# Editing an antibody against a DUF3224 domain-containing protein

The target is a DUF3224 domain-containing protein from Paraglaciecola: MQNLTGQFQIKDWQETTQSEYEEGKRSLAKVKLEYSGDIVGTSDLQYLLSYQADGSAEFVGFETIQASVNDISGYLILRHLGQFVNGVASSQFEIIQSSIDDNLIGLKGDFTSGENGVAGYTIHLN

The starting antibody Fv, with its heavy chain (HC) and light chain (LC) each numbered sequentially: VH: EVQLAESGGGLVQPGGSLRLSCAASGFNIRAYHMHWVRQVTGNGLEWVSTINAYWSKSYSDSVKGRFTVSRENAKNALFLQINGLRAGDTAVYYCARANPPRQSGLDLWGRGTLVTVSS VL: DIQMTQSPSSLSASLGDRVTITCRASQTINNELNWYQQKPGKAPKLLIYGASKLEIGVPSRFSGSGSGTDFTLTISSLQPEDFATYYCQQGKEFPVLTFGQGTRLEIK

Backbone model:
Amino acid sequence: MQNLTGQFQIKDWQETTQSEYEEGKRSLAKVKLEYSGDIVGTSDLQYLLSYQADGSAEFVGFETIQASVNDISGYLILRHLGQFVNGVASSQFEIIQSSIDDNLIGLKGDFTSGENGVAGYTIHLN
Amino acid sequence: EVQLAESGGGLVQPGGSLRLSCAASGFNIRAYHMHWVRQVTGNGLEWVSTINAYWSKSYSDSVKGRFTVSRENAKNALFLQINGLRAGDTAVYYCARANPPRQSGLDLWGRGTLVTVSS
Amino acid sequence: DIQMTQSPSSLSASLGDRVTITCRASQTINNELNWYQQKPGKAPKLLIYGASKLEIGVPSRFSGSGSGTDFTLTISSLQPEDFATYYCQQGKEFPVLTFGQGTRLEIK
Repeated sequence: MQNLTGQFQIKDWQETTQSEYEEGKRSLAKVKLEYSGDIVGTSDLQYLLSYQADGSAEFVGFETIQASVNDISGYLILRHLGQFVNGVASSQFEIIQSSIDDNLIGLKGDFTSGENGVAGYTIHLN
Repeated sequence: EVQLAESGGGLVQPGGSLRLSCAASGFNIRAYHMHWVRQVTGNGLEWVSTINAYWSKSYSDSVKGRFTVSRENAKNALFLQINGLRAGDTAVYYCARANPPRQSGLDLWGRGTLVTVSS
Repeated sequence: DIQMTQSPSSLSASLGDRVTITCRASQTINNELNWYQQKPGKAPKLLIYGASKLEIGVPSRFSGSGSGTDFTLTISSLQPEDFATYYCQQGKEFPVLTFGQGTRLEIK
């Protein structure tokens, strides 16, 4: 079976400051996404972002995707570790729970943002 | 020199449309939150719309459904399509930027472009 | 929606005076409060961000204080170029931004 690939679209982004530091800021973002490709569905995620003075950020978060994969519907839970640098967001993530297929649990993937709020994702099989 | 320059304002009849543009120079908008803020003559400032650095779009309730914000990072430009214009939309329209760490602090503004909706 | 109320709406002051302008939020905004100066025919200019942090290039006679719901902009010794309208602005629930109604500072 090939890697799972596709795109997602950012549909909503709400962000609140959690704390402020001399050279940075911590924010919580509540984000909604729409998935297409090998994963079809919608997701809700929360990122905790650590901004640096130059405007870059590192973030961690959890995402719940209500998805269909190979015509099987359910949810996936992803743990993200990522960064925002020079206008590009990217993440290395892991599937930590699945109601769709137990073989998805533990798989790693990544995304990189593109233009117009669209990001490409890949989930690596084995 | 770091600056923003708005254009596209003018006189329009009720129900009409305009496309506002904002050109950035001296910096790249792709790392910034970009905003439209308007000011009715003799009155205060009103937030209109945001397209953030993550491409998420937001609108004030007064313009939702009528206005569309966009950015073209390759052109270093911000746009606002304003449709269904009403007398209450008459204002000077500013574009402004915010650094993600300052997300709400608007540290650079253009000089504004006037939109007048005839009665 | 978070409402911002500035006080006073206008004031007259003399050169060298210490001037204080206040801003109240209808609910806590922590320190997500910014101050702007606007002169006639010009765009607003950011003075203070994060309630108390001075923007680059802004004279040290400007200062901001407060947190939660009550905030203050102070000009320690008024100069001729300080006669303008001042706005506070909150952004706690980004991307929604709300401005105060403004405070017009005039020369006596």

All structures and binding effects described here come from computer predictions, not from measurements.

## CDR-H2 and CDR-L1

The first variant, HC Y54->A in CDR-H2, is a predicted loss against the starting design. The tyrosine rests against the aromatic rings of target W13 and F84 and forms a hydrogen bond with target Y51. Alanine keeps only the W13 contact, which suggests that a lone methyl group is too small to cover this patch. The starting design remains the current lead.

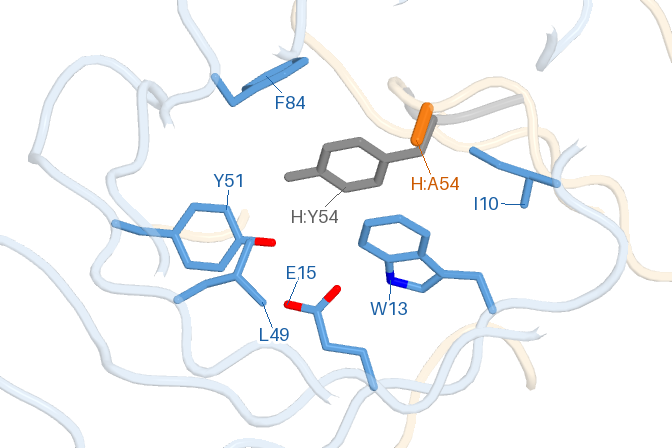
HC Y54->A, with the old side chain in gray, the new one in orange, and target residues including W13, Y51 and F84 in blue. Each close-up shows one of several predicted models, with close polar atoms joined by dashes; some don't hold up in repeat predictions, and the text doesn't count them.

One position earlier, HC A53->N comes out far behind in the prediction. The alanine lies against target F84, but the asparagine variant cannot be placed reliably, so there are no new contacts to compare. A larger, polar side chain may fit poorly beside that ring, though this is only a guess.

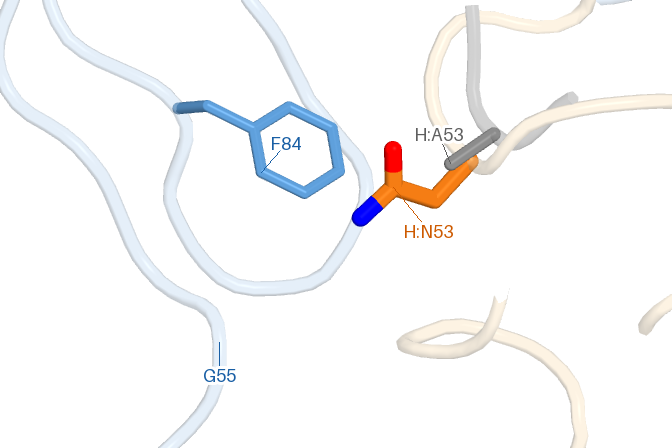
HC A53->N beside target G55 and F84.

In CDR-L1, LC N31->Y leaves predicted affinity about level and is not kept. The asparagine donates a hydrogen bond to target E20, whereas the tyrosine only grazes that residue. This particular bond apparently contributes little.

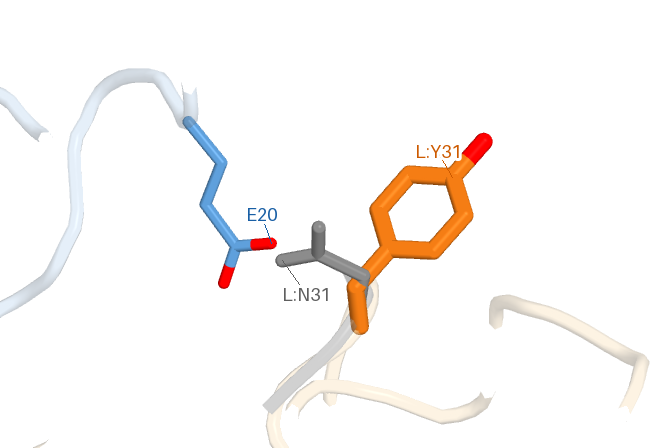
LC N31->Y beside target E20.

With HC Y54->R, predicted affinity falls sharply. No dependable structure emerges to show what replaces the tyrosine's contacts with target W13, F84 and Y51. One plausible reason for the loss is the cost of pulling a charged group out of water and onto a largely nonpolar surface.

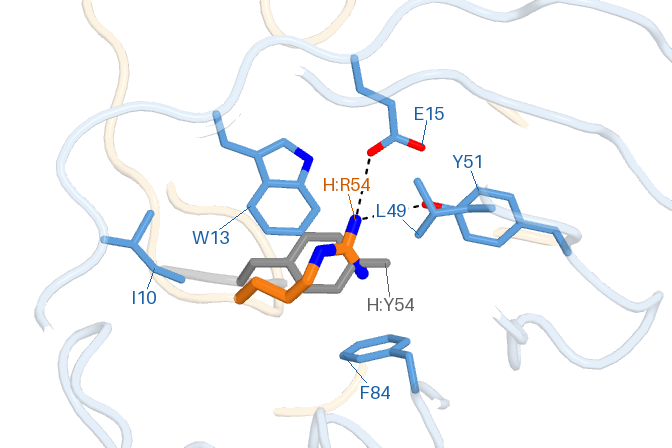
HC Y54->R with target I10, W13, E15, L49, Y51 and F84.

The pair HC A31->V / HC S56->I, in CDR-H1 and CDR-H2, comes out behind in the prediction. Alanine 31 only skims target F84, N86 and G87, while valine settles against N86. Serine 56 touches target W13 and hydrogen-bonds to its backbone, while isoleucine lies across target I10, D12 and W13 without that bond. HC Q103 also picks up a contact with target K25.

Losing the serine hydroxyl may outweigh the added contacts, but the effects of the two edits cannot be separated. Both are dropped.

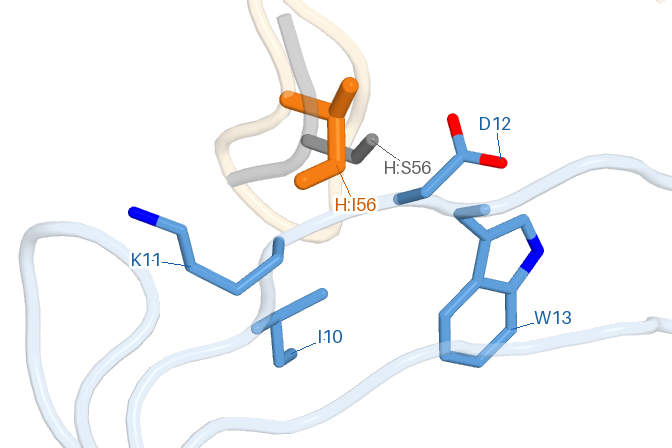
HC S56->I along target I10, K11, D12 and W13.

## CDR-L2 and HC position 56

LC G50->R / LC K53->R makes little difference to predicted binding. Glycine 50 hardly reaches target E20, whereas arginine there hydrogen-bonds to the backbone of target E22 and G24. At position 53, lysine's salt bridge with target E20 gives way to an arginine that pairs with target E23, leans on E22 and bonds to its backbone. LC Y49 adds a hydrogen bond to target E23.

Arginines look well matched to this acidic stretch, but the cost of ordering long side chains and displacing water may cancel the benefit. Neither edit is carried forward.

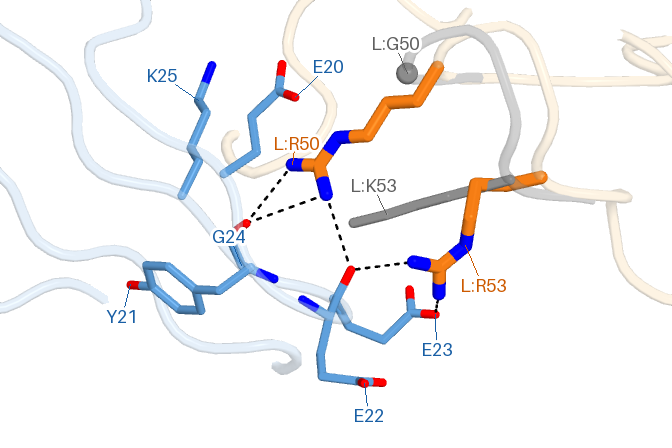
LC G50->R / LC K53->R beside the target stretch from E20 to K25.

Back in CDR-H2, HC S56->R gives a predicted loss. The modelled placement is too uncertain to say what the arginine touches. Like the earlier isoleucine, it replaces a small side chain that bonds to the backbone of target W13, so size or the missing hydroxyl could be responsible.

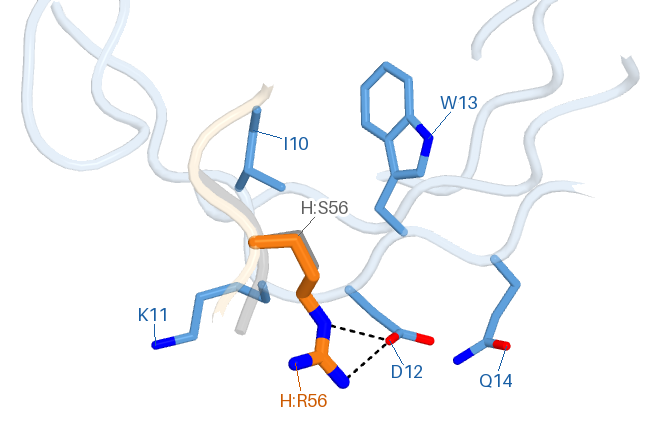
HC S56->R beside the target strand from I10 to Q14.

LC G50->N ties with the current lead in the prediction. Glycine and asparagine both make only glancing contact with target E20, so the new amide seems to find no useful partner. The starting design stays in place.

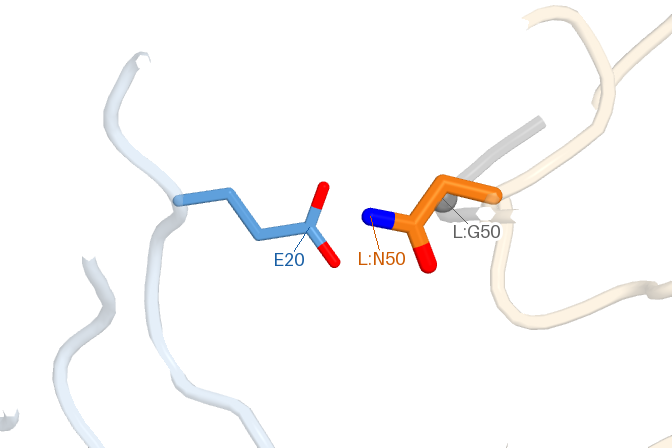
LC G50->N near target E20.

## CDR-H3, CDR-H2 and CDR-L3

In CDR-H3, HC R102->P brings a predicted gain and becomes the current lead. The arginine has no consistent partner on the target. Proline nestles against target G24 and K25, and its backbone forms a hydrogen bond with K25. Farther away, LC K92 gains a backbone-to-backbone hydrogen bond with target T17.

Some contacts disappear: HC A53 with target F84, HC P100 with target Y51, and HC P101 with target G55. Proline restricts backbone motion, and a third one in a row may hold the loop in a shape that suits this surface. Removing a positive charge near target K25 could also help.

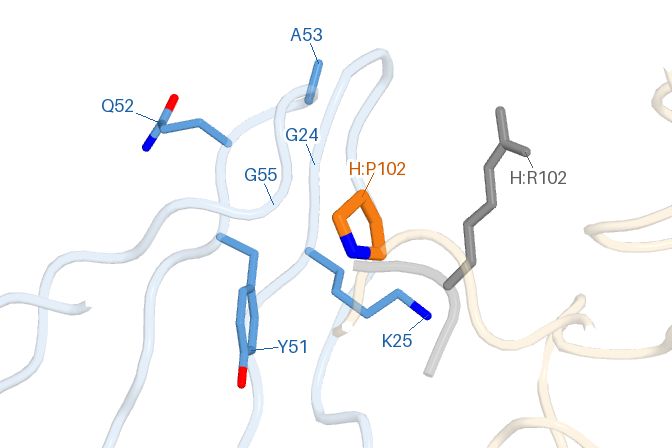
HC R102->P among target G24, K25, Y51, Q52, A53 and G55.

Tried on this new background, HC Y54->R is again a large predicted loss. The tyrosine in the current lead touches target W13 and F84, now without its bond to target Y51. Arginine keeps both ring contacts and adds a salt bridge to target E15 and a hydrogen bond to Y51.

These contacts look favorable and do not explain the result. They may simply fail to repay the cost of partly burying a charge.

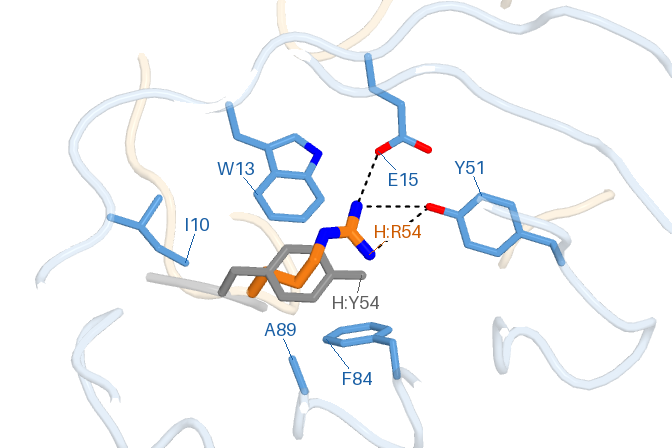
HC Y54->R among target I10, W13, E15, Y51, F84 and A89.

Predicted affinity falls with LC E93->N in CDR-L3. The glutamate lies against target T16, while the shorter asparagine only brushes target E15 and T16. Hydrogen bonds gained from LC N31 to target E20 and from LC E32 to target T17 do not make up the difference. Glutamate's reach may be what matters, although the edit also removes a charge. The current lead keeps LC E93.

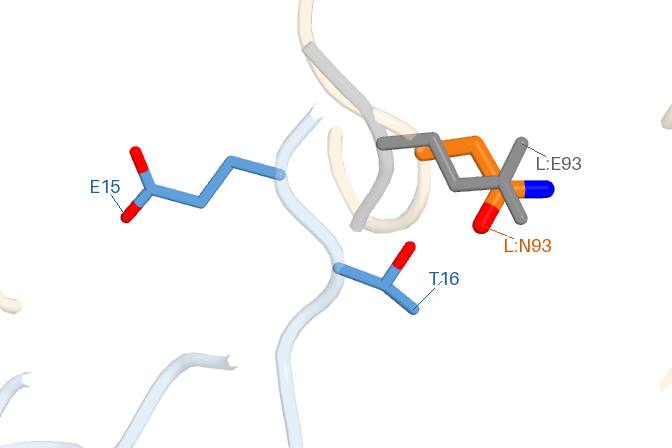
LC E93->N next to target E15 and T16.

## HC positions 54 and 102

HC Y54->W / HC P102->L comes out behind in the prediction and is set aside. Tryptophan retains the tyrosine's contacts with target W13 and F84 and extends to target L49, F59 and A89. Leucine preserves the backbone hydrogen bond to target K25 but loses proline's close fit against G24 and K25.

The surroundings shift too. HC R30 meets target G87, HC A53 returns to target F84, and LC E32 trades its salt bridge with target K25 for a hydrogen bond to target T17. HC P101 leaves target Y51, and LC K92 loses its backbone bond to T17. This variant alone cannot show which edit is responsible.

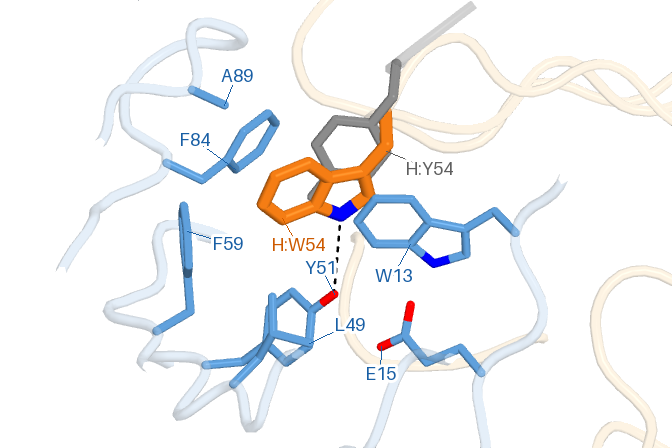
HC Y54->W with target W13, E15, L49, Y51, F59, F84 and A89.

On its own, HC Y54->W is roughly neutral in the prediction and is not adopted. The larger ring again adds target L49, F59 and A89 to the W13 and F84 contacts. HC A53 regains target F84, while HC P102 no longer rests on target K25. Covering more of the patch is evidently not enough for a gain, and the comparison points to HC P102->L as the likely source of the pair's loss.

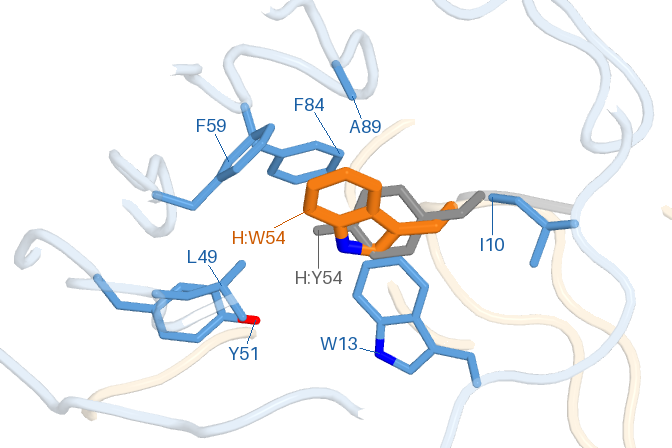
HC Y54->W with target I10, W13, L49, Y51, F59, F84 and A89.

With HC Y54->L, predicted affinity rises, and the edit joins HC P102 in the current lead. Leucine holds on to target W13 and F84 and also reaches target I10 and A89. Elsewhere, HC A53 meets target F84, LC E32 hydrogen-bonds to target T17, and LC F94 settles against target E15.

A branched, wholly nonpolar side chain may follow this surface better than a flat ring does. It also has no polar group that needs a partner.

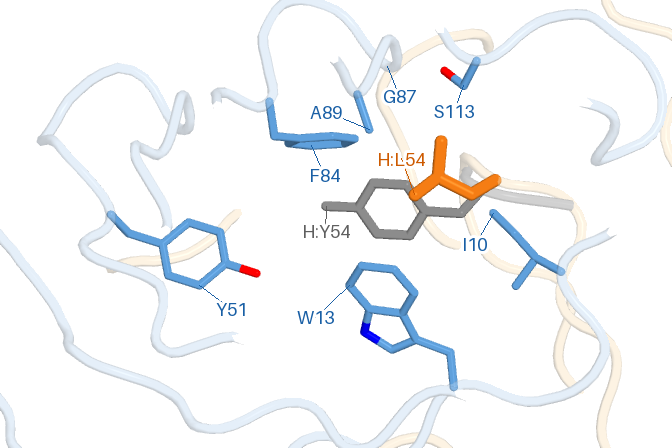
HC Y54->L among target residues including I10, W13, F84 and A89.

HC P102->W is a predicted loss. In the current lead, the proline fits against target E23, G24, K25, Q52 and A53. Tryptophan makes a backbone hydrogen bond to K25 but lies against target Y51 and G55 instead. HC P101 loses its own contact with Y51, and LC E32 loses one with target E20. As with leucine here, extra bulk or a looser backbone probably disturbs the seating of the loop, and proline stays.

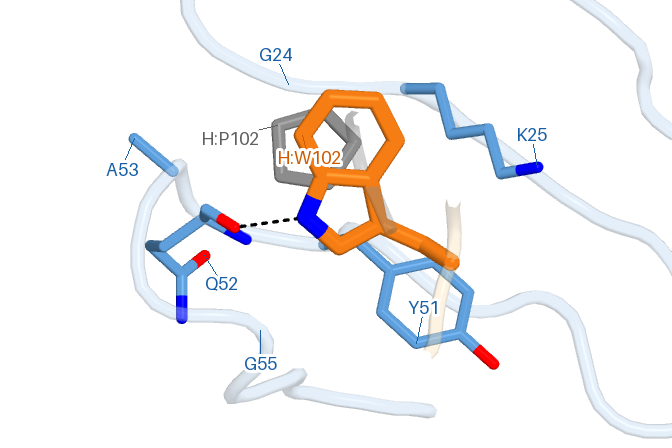
HC P102->W near target G24, K25, Y51 and G55, with the old binder superimposed on the new pose.

Shortening the side chain with HC L54->V lowers predicted affinity. Valine still touches target I10, W13 and F84 but no longer reaches A89, and HC A31 loses its contact with target N86. Together with the alanine result, this suggests that position 54 needs enough length as well as nonpolar character. Leucine is retained.

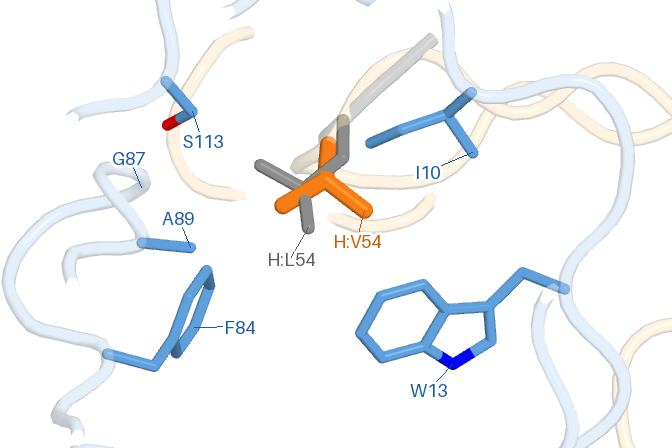
HC L54->V among target residues including I10, W13, F84 and A89.

## HC position 52 and LC position 30

HC N52->T / LC N30->L comes out ahead in the prediction, and both edits enter the current lead. In CDR-H2, asparagine 52 only grazes target W13, and threonine makes no lasting contact with the target. In CDR-L1, asparagine 30 skims target T17 and Q18, whereas leucine sits firmly against T17.

HC P101 gains a contact with target K25, and the backbone of LC N31 bonds to target E20. Meanwhile HC A53 leaves target F84, and HC S56 loses its bond to the backbone of target W13, so that bond appears dispensable here. Leucine against threonine's methyl group is an appealing explanation, but neither edit is tested alone, and the credit belongs to the pair.

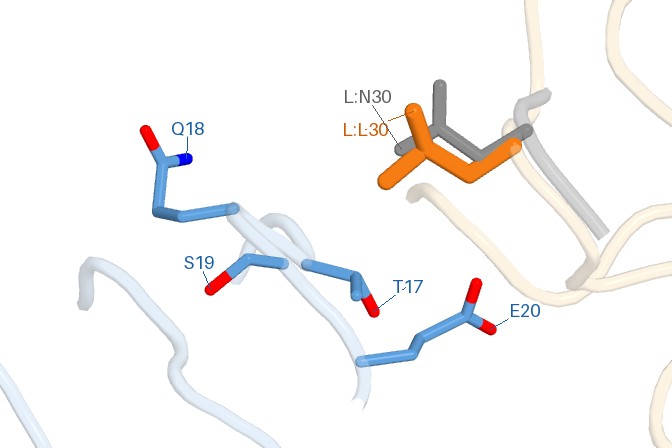
LC N30->L beside target T17, Q18, S19 and E20.

## The whole interface

The best design overall carries HC N52->T / HC Y54->L / HC R102->P / LC N30->L. It comes out far ahead of the start in the prediction, and its interface is modelled with confidence.

Its sequence: VH: EVQLAESGGGLVQPGGSLRLSCAASGFNIRAYHMHWVRQVTGNGLEWVSTITALWSKSYSDSVKGRFTVSRENAKNALFLQINGLRAGDTAVYYCARANPPPQSGLDLWGRGTLVTVSS VL: DIQMTQSPSSLSASLGDRVTITCRASQTILNELNWYQQKPGKAPKLLIYGASKLEIGVPSRFSGSGSGTDFTLTISSLQPEDFATYYCQQGKEFPVLTFGQGTRLEIK

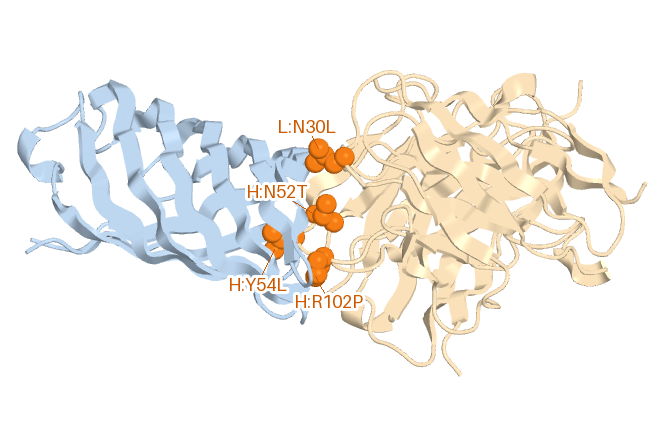
The final complex, with the target in pale blue, the binder in pale orange, and side chains that differ from the start as orange spheres.

## What this target wants from a binder

The predictions most clearly favor two features. One is a medium-sized nonpolar side chain at HC 54, with leucine the best of those tried, against target I10, W13, F84 and A89. The other is proline at HC 102, fitted against target E23, G24, Q52 and A53, while HC P101 covers target K25 and Y51. Small residues appear preferable at HC 53 and 56, though the structural evidence is weaker. HC W55 lies across target E115, N116 and G117 at both start and finish, but no edit tests it.

The light chain follows the target from W13 to E20. LC K92 and F94 form backbone bonds with target T17 and E15, and LC E32 pairs with target K25. Here the predictions favor glutamate over asparagine at LC 93, against target T16, and leucine at LC 30 when accompanied by threonine at HC 52.

They argue against arginine or short side chains at HC 54, and against leucine or tryptophan at HC 102. Extra arginines facing the target's acidic E20 to E23 stretch bring no predicted benefit. Overall, the predictions seem to reward a close fit in shape more than added hydrogen bonds or salt bridges.